# Side-chain changes in a nanobody against restriction endonuclease subunit S

Target, a bacterial restriction endonuclease subunit S (possibly a single domain): MWVRLEDIFHLQAGRFISASEIYGEYKEGLYPCYGGNGLRGFVKTYNREGKFPIIGRQGALCGNINFAEGKFYSTEHAVVVETFSNTDTLWANYFLIQLNLNQYATATAQPGLAVNKINDVLIPLPH

Starting binder, a 117-residue nanobody: EVQLVESGGGLVQTGGSLRLSCTASGSLSSFIFMGWYRQVPGTQYELVAGIINGGDKVYEDSVKGRFTISRDNAKNTLYLQMNSLKPEDTGMYYCAGFLVSRRQMSWGQGTQVTVSS

The predicted pose of the binder on its target:
């Protein structure tokens, strides 16, 4: 039996933030900022709080998985992975790494991975 | 609803071995992920070992080479073989699995593992 990744997880990209608002180094009071290639830097605001895998969907490391904890900011190129029942997400991080999502990225000078392509990834269920 | 029941915990000396079992009331094929979690009192749960659909196995770094996860689909049982046990392995061990049909984790009630120095 096959299921789509969207049948297992809710995937949501974050919001744009200007590069001028992103600091290169951690300072007290700043939060991690995740983008298409993983951690971009640190920002003064957050738009997420919890324990979530993050799929980066643009750039050379497109398909990368980072595990975010606490307060953080996800950009439009960082896809936050949630379960539908607000349960443990540690297993999801390992599960997503094993999928090797980079294989679904565009083969261009600026690789990209559309959220709808991630949602349509097929997962075989054991019988 | 699939129920998970752990067994095989106990008291063991440093360097010893234990084998944990987790018996499901239904087919293990209902889970896309099954694993063992542990909790040391006063801490958060940590994932110790897991089996992903298709048979791939993952381990926490501190247990690699010492612990082996496996399953027997005919017996609806997940196992954790724990060798070369250390006092820091002491904790409550939980079997858990993600049920696709319910979009949620199913958890056992846990089995205590205590490793004496």
């Amino acid at each position: 039996m096959w299921v789509r990744l969207e049948d297992i997880f809710h995937l949501q990209a974050g919001r744009f933030i200007s590069a001028s608002e992103i600091y290169g180094e951690y300072k007290e009071g700043l939060y991690p900022c995740y983008g298409g290639n993983g951690l971009r830097g640190f920002v003064k605001t957050y738009n997420r709080e919890g324990k979530f895998p993050i799929i980066g969907r643009q750039g050379a490391l497109c398909g990368n998985i980072n595990f975010a904890e606490g307060k953080f900011y996800s950009t439009e190129h960082a896809v936050v992975v949630e379960t539908f029942s607000n349960t443990d997400t540690l297993w999801a991080n390992y599960f997503l790494i094993q999928l090797n999502l980079n294989q679904y990225a565009t083969a261009t000078a600026q690789p990209g991975l559309a959220v709808n392509k991630i949602n349509d990834v097929l997962i075989p269920l054991p019988h | 609803e699939v129920q998970l029941v752990e067994s095989g915990g106990g008291l063991v000396q440093t360097g010893g071995s234990l084998r944990l079992s987790c018996t499901a009331s239904g087919s293990l094929s209902s889970f896309i992920f099954m694993g063992w979690y542990r909790q040391v009192p006063g801490t958060q749960y940590e994932l110790v070992a897991g089996i992903i659909n298709g048979g791939d196995k993952v381990y926490e770094d501190s247990v690699k080479g010492r612990f082996t996860i496996s399953r027997d689909n005919a017996k609806n049982t997940l196992y954790l073989q724990m060798n070369s046990l250390k006092p820091e392995d002491t904790g409550m061990y939980y079997c858990a699995g993600f049920l696709v049909s319910r979009r949620q984790m199913s958890w056992g009630q846990g089995t205590q593992v205590t490793v004496s120095s």

The site centered on the target's helical aromatics Trp91, Tyr94 and Phe95. The binder's Ile32, Phe33, Phe98 and Met105 gathered around Trp91, while its Leu47, Ile52 and Val58 covered Tyr94. Elsewhere, binder Arg103 reached target Asp7, and binder Ser29 met the end of the target chain.

Numbering is sequential along each chain and follows no antibody scheme. All structures were computed rather than measured, so every effect on binding is a prediction.

## Mutant 1

Modeling suggested that tryptophan in place of Ser29 and methionine in place of Arg103 greatly loosened binding relative to the starting design. Ser29 had rested against target Pro126 and His127, while Arg103 had touched target Phe84 and hydrogen-bonded to the backbone of Asp7. The mutant had no reliable pose, and neither change could be blamed alone.

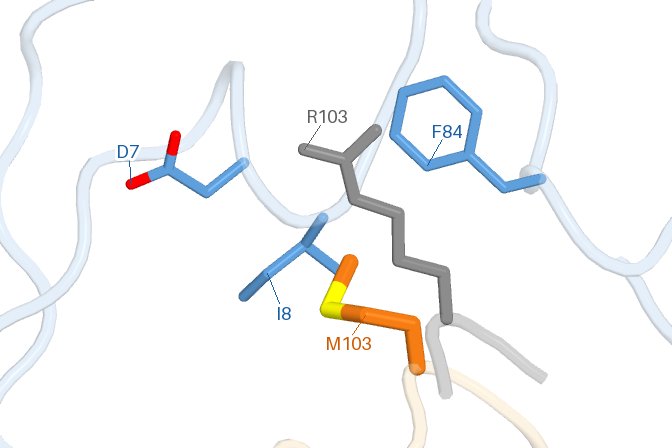
Methionine (orange) in place of binder Arg103 (gray), with target Asp7, Ile8 and Phe84 (blue). These views use one predicted model apiece and draw its polar contacts as dashes; the description keeps to bonds found in a majority of the models.

## Mutant 2

Aspartate in place of Ser29 and isoleucine in place of Phe33 left a much weaker predicted binder. Phe33 had lain against target Trp91, and a branched aliphatic side chain may substitute poorly for that ring. The new contacts could not be modeled with confidence.

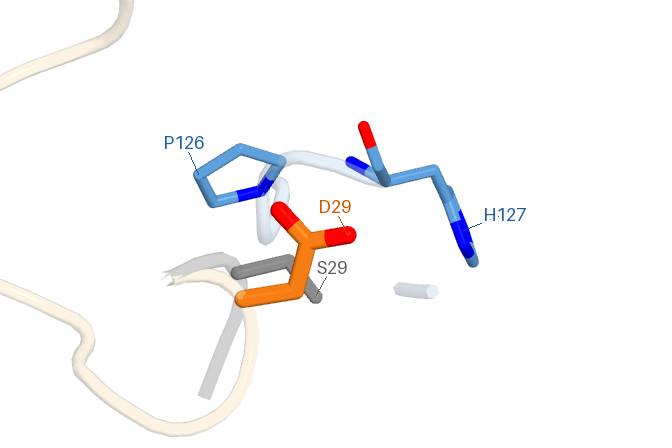
Aspartate in place of binder Ser29, overlaid on the earlier pose, with target Pro126 and His127.

## Mutant 3

The predicted effect of valine in place of Phe33 and asparagine in place of Asp56 was strongly negative. No dependable pose emerged. Asp56 had only grazed target Gln98, so losing the ring beside target Trp91 seemed the likelier cause.

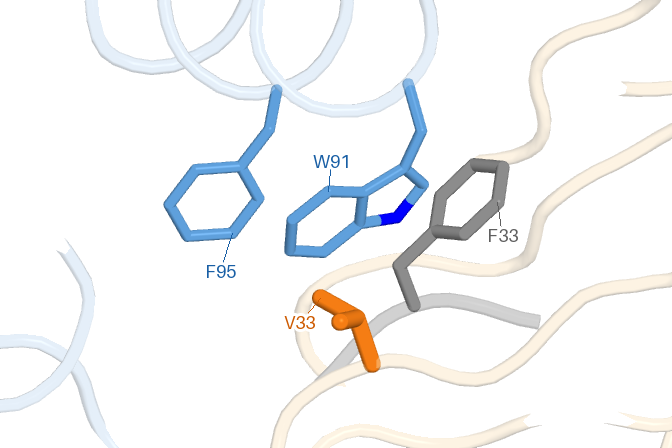
Valine in place of binder Phe33, with target Trp91 and Phe95.

## Mutant 4

With asparagine in place of both Ser29 and Asp56, predicted binding was about the same, and the starting design remained the current lead. Asn29 stayed against target Pro126 and His127 and added a hydrogen bond to the latter's backbone, while binder Asn53 lost contact with Pro126. Asn56 still only brushed target Gln98, and its apparent harmlessness pointed further to Val33 in the previous mutant.

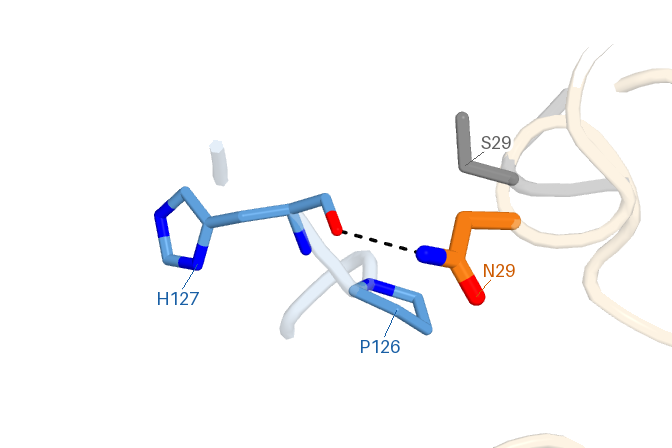
Asparagine in place of binder Ser29, with target Pro126 and His127.

## Mutant 5

Asparagine in place of Ser29, methionine in place of Asn53 and phenylalanine in place of Asp56 were predicted to favor complex formation, and this mutant became the current lead.

Asn53 had touched target Pro126 and hydrogen-bonded to the backbone of Pro124. Met53 instead nestled among target Phe95, Gln98, Leu99 and Ile123, a largely hydrophobic patch suited to a flexible, nonpolar side chain. Phe56 made fuller contact with target Gln98, and Asn29 retained serine's packing. Binder Val100 also reached target Val3, although binder Ile32 lost target Ile8 and Trp91. Better nonpolar burial plausibly explained the gain, but no change was tested alone.

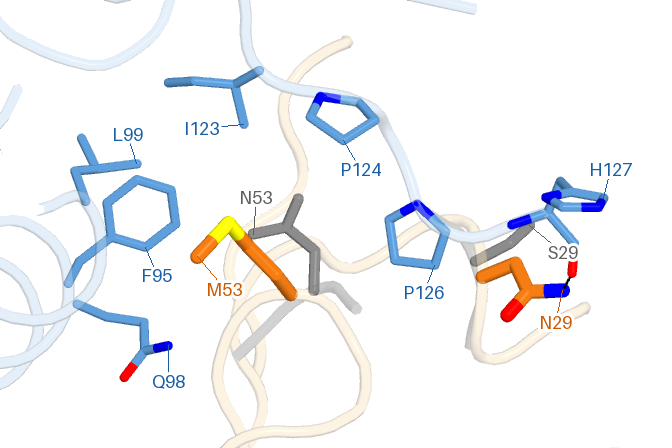
Methionine in place of binder Asn53 and asparagine in place of Ser29, with target Phe95, Gln98, Leu99, Ile123, Pro124, Pro126 and His127.

## Mutant 6

Modeling suggested that methionine in place of Phe33 and lysine in place of Phe56 loosened binding greatly versus the current lead. The rings that had met target Trp91 and Gln98 were both gone, and the mutant could not be placed reliably. Either loss could have mattered.

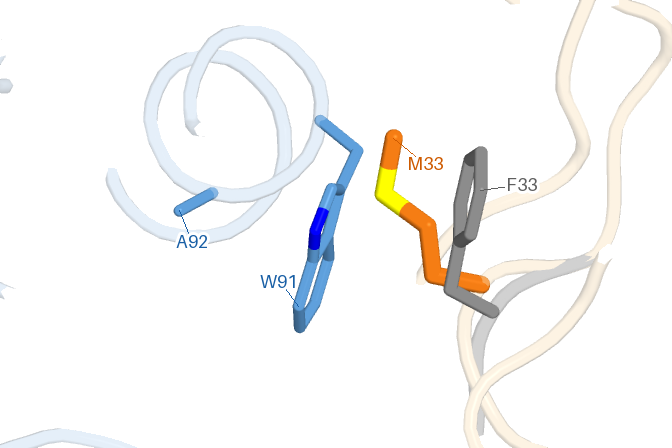
Methionine in place of binder Phe33, overlaid on the earlier pose, with target Trp91 and Ala92.

## Mutant 7

Leucine in place of Phe33, phenylalanine in place of Ile52 and valine in place of Arg103 left a far weaker predicted binder. In the current lead, Arg103 formed a salt bridge with target Asp7, which valine cannot make. Phe52 may also have crowded target Tyr94 and Phe95, and Leu33 offered no ring to target Trp91. Without a trustworthy pose, these remained inferences.

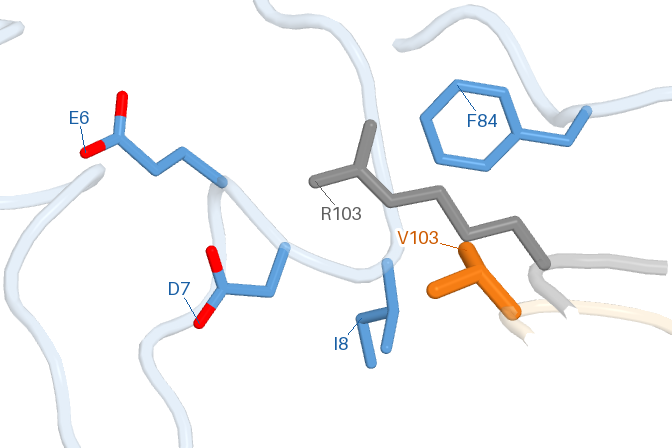
Valine in place of binder Arg103, with target Glu6, Asp7, Ile8 and Phe84.

## Mutant 8

The computed effect of tyrosine in place of Asn29, leucine in place of Phe33 and methionine in place of Arg103 was sharply negative. The changes added bulk near target Pro126, removed an aromatic partner of target Trp91 and took away the charge facing target Asp7. The pose was too uncertain to separate their effects.

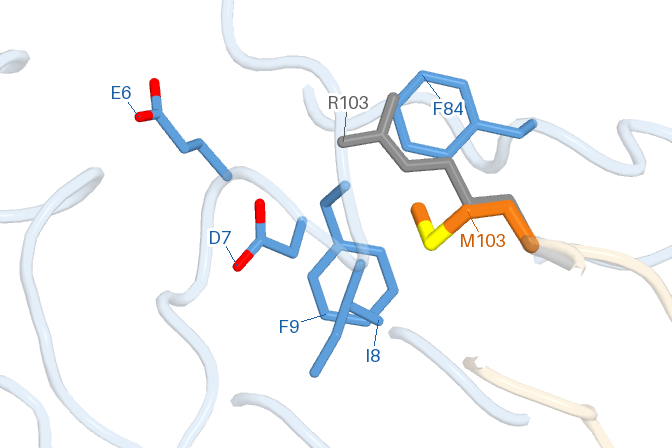
Methionine in place of binder Arg103, overlaid on the earlier pose, with target Glu6, Asp7, Ile8, Phe9 and Phe84.

## Mutant 9

With histidine in place of Phe31, aspartate in place of Phe33 and lysine in place of Phe98, predicted binding was far weaker. Phe31 had only skimmed target Pro126, but Phe33 and Phe98 had both pressed against target Trp91. Burying charges there would probably carry a heavy desolvation cost, though no convincing pose was available to show it.

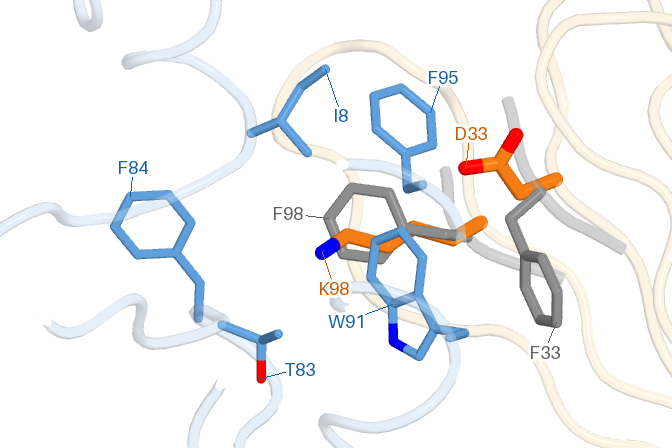
Lysine in place of binder Phe98 and aspartate in place of Phe33, overlaid on the earlier pose, with target Ile8, Phe84, Trp91 and Phe95.

## Mutant 10

Isoleucine in place of Phe33 and leucine in place of Arg103 were predicted to strongly disfavor complex formation. The binder's placement was again uncertain. Hydrophobicity alone apparently could not replace the combination of a ring against target Trp91 and a positive charge beside target Asp7.

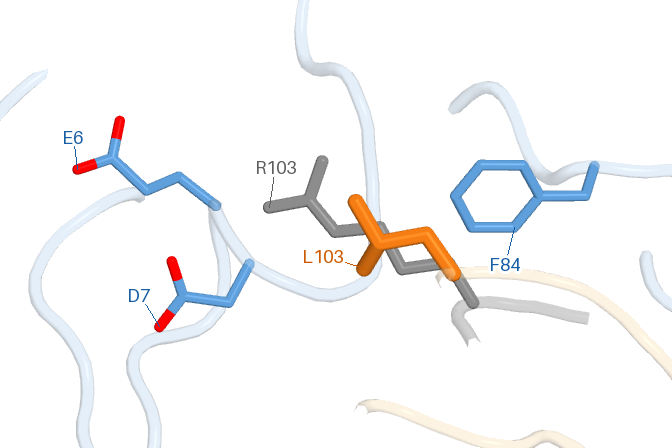
Leucine in place of binder Arg103, with target Glu6, Asp7 and Phe84.

## Mutant 11

Modeling suggested that tyrosine in place of Phe33, isoleucine in place of Val58 and valine in place of Met105 greatly loosened binding. Phe33 and Met105 had contacted target Trp91, and Val58 had met target Tyr94. Tyrosine kept the ring, but its hydroxyl, the bulkier Ile58 or the shorter Val105 may have spoiled the fit. No reliable pose settled which.

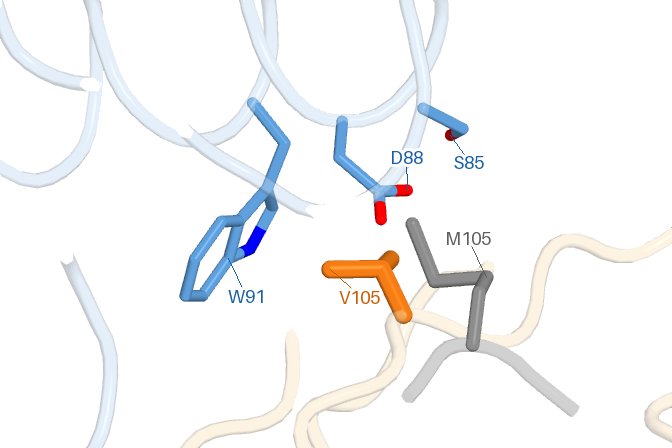
Valine in place of binder Met105, with target Ser85, Asp88 and Trp91.

## Mutant 12

Leucine in place of Phe98 and isoleucine in place of Val100 left a much weaker binder in the model. Leu98 kept contact with target Trp91 but lost Ile8, and Ile100 gave up target Val3. Binder Met53 also left target Phe95 and Leu99 and picked up Leu125. These conservative changes in the CDR3 loop thus seemed to disturb packing beyond their own positions.

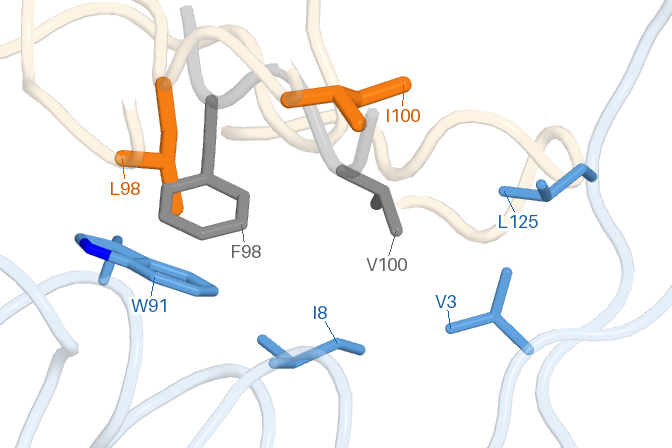
Isoleucine in place of binder Val100 and leucine in place of Phe98, with target Val3, Ile8, Trp91 and Leu125.

## Mutant 13

The predicted effect of threonine in place of Val100 and lysine in place of Arg103 was roughly neutral, and neither was kept. Thr100 only brushed target Val3 and Leu125. Lys103 lay against target Asp7 and Phe84 without arginine's salt bridge or hydrogen bond, so those bonds appeared dispensable here. A long, positive side chain may have sufficed, or new packing, such as binder Ile32 against target Ile8, may have compensated.

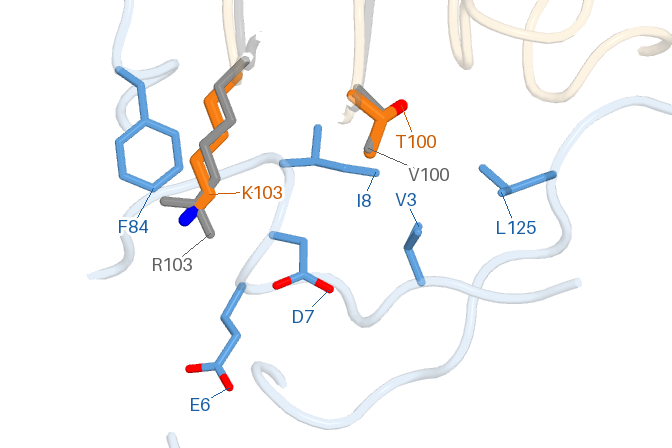
Lysine in place of binder Arg103 and threonine in place of Val100, with target Val3, Asp7, Phe84 and Leu125.

## Mutant 14

With isoleucine in place of Leu28 and serine in place of Gln104, predicted binding was stronger, and both changes entered the current lead. Position 28 had no steady target contact before or after, and position 104 still only grazed target Ser85. Binder Ile32 regained target Ile8, while Arg103 lost its hydrogen bond to the backbone of target Asp7. These contacts did not clearly explain the gain.

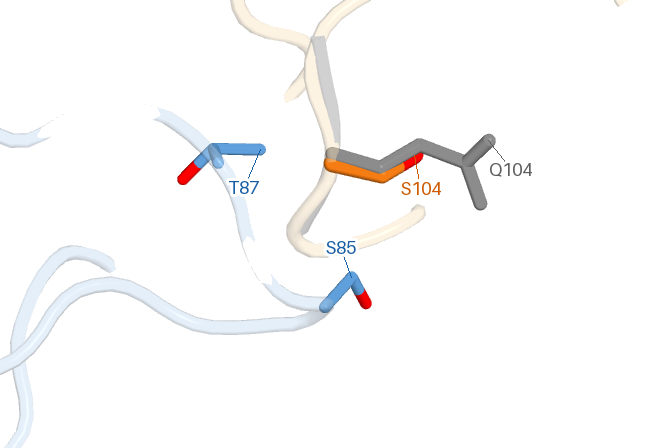
Serine in place of binder Gln104, with target Ser85 and Thr87.

## Mutant 15

Valine in place of Gly55 and serine in place of the binder's Leu99 were predicted to favor complex formation, and both were carried forward. Neither position made steady contact with the target in either form, although binder Met53 gained target Pro124. An effect on loop shape was possible, but the contacts left the cause open.

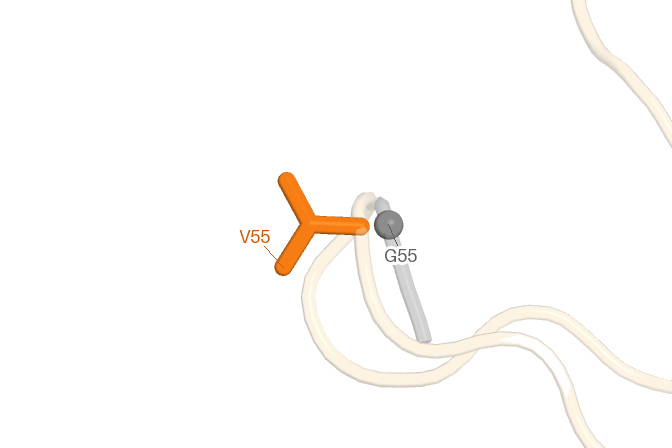
Valine in place of binder Gly55, with no target residue close enough to be drawn.

## Mutant 16

The modeled complex suggested that isoleucine in place of Phe98 and histidine in place of Arg103 greatly loosened binding versus the current lead. Like leucine before it, Ile98 touched target Trp91 but missed Ile8. His103 kept target Phe84 but lost the salt bridge to Asp7 and the backbone hydrogen bond to Ser85. Shorter reach at both positions, and histidine's usual lack of charge, may have contributed.

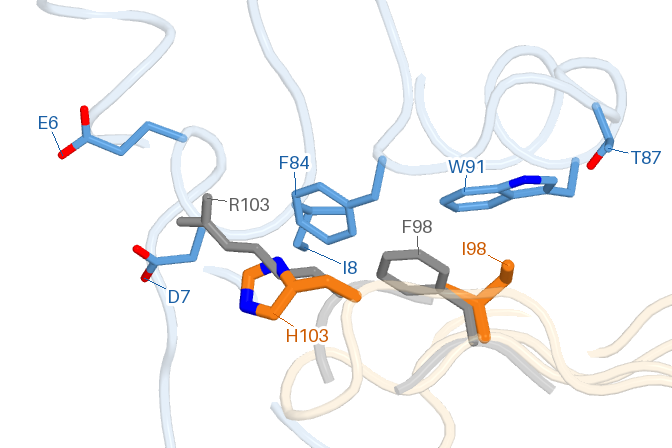
Histidine in place of binder Arg103 and isoleucine in place of Phe98, with target Asp7, Ile8, Phe84 and Trp91.

## The best design and what the target wants

Mutant 15 was the best overall, with predicted binding far stronger than at the start. It had accumulated Ile28, Asn29, Met53, Val55, Phe56, Ser99 and Ser104.

Final sequence: EVQLVESGGGLVQTGGSLRLSCTASGSINSFIFMGWYRQVPGTQYELVAGIIMGVFKVYEDSVKGRFTISRDNAKNTLYLQMNSLKPEDTGMYYCAGFSVSRRSMSWGQGTQVTVSS

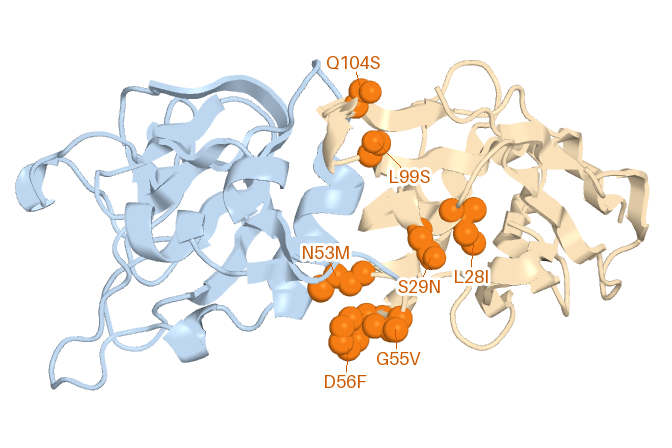
The final complex, with the target pale blue, the binder pale orange and side chains that differ from the start as orange spheres.

The predictions favored broad nonpolar coverage of the target's aromatic helix. Binder Phe33, Phe98 and Met105 met target Trp91, with Phe98 also reaching Ile8, while binder Leu47, Ile52 and Val58 covered target Tyr94. Binder Ile32 and the flexible Met53 extended this packing to target Phe95 and Ile123, and Phe56 laid a ring against target Gln98.

Around that core, the favored design kept polar partners: binder Tyr37 hydrogen-bonded to target Asp88, and binder Asn29 and Asn73 met target His127. Binder position 103 appeared to need a long, positive side chain near target Asp7, either arginine or lysine. Loop positions with little or no target contact also offered predicted gains.

The predictions argued against replacing binder Phe33, trading Phe98 for an aliphatic or charged residue, or removing the charge at position 103. Every such mutant fared far worse, although each carried other changes too, so these preferences rest on a repeated pattern and were never tested in isolation.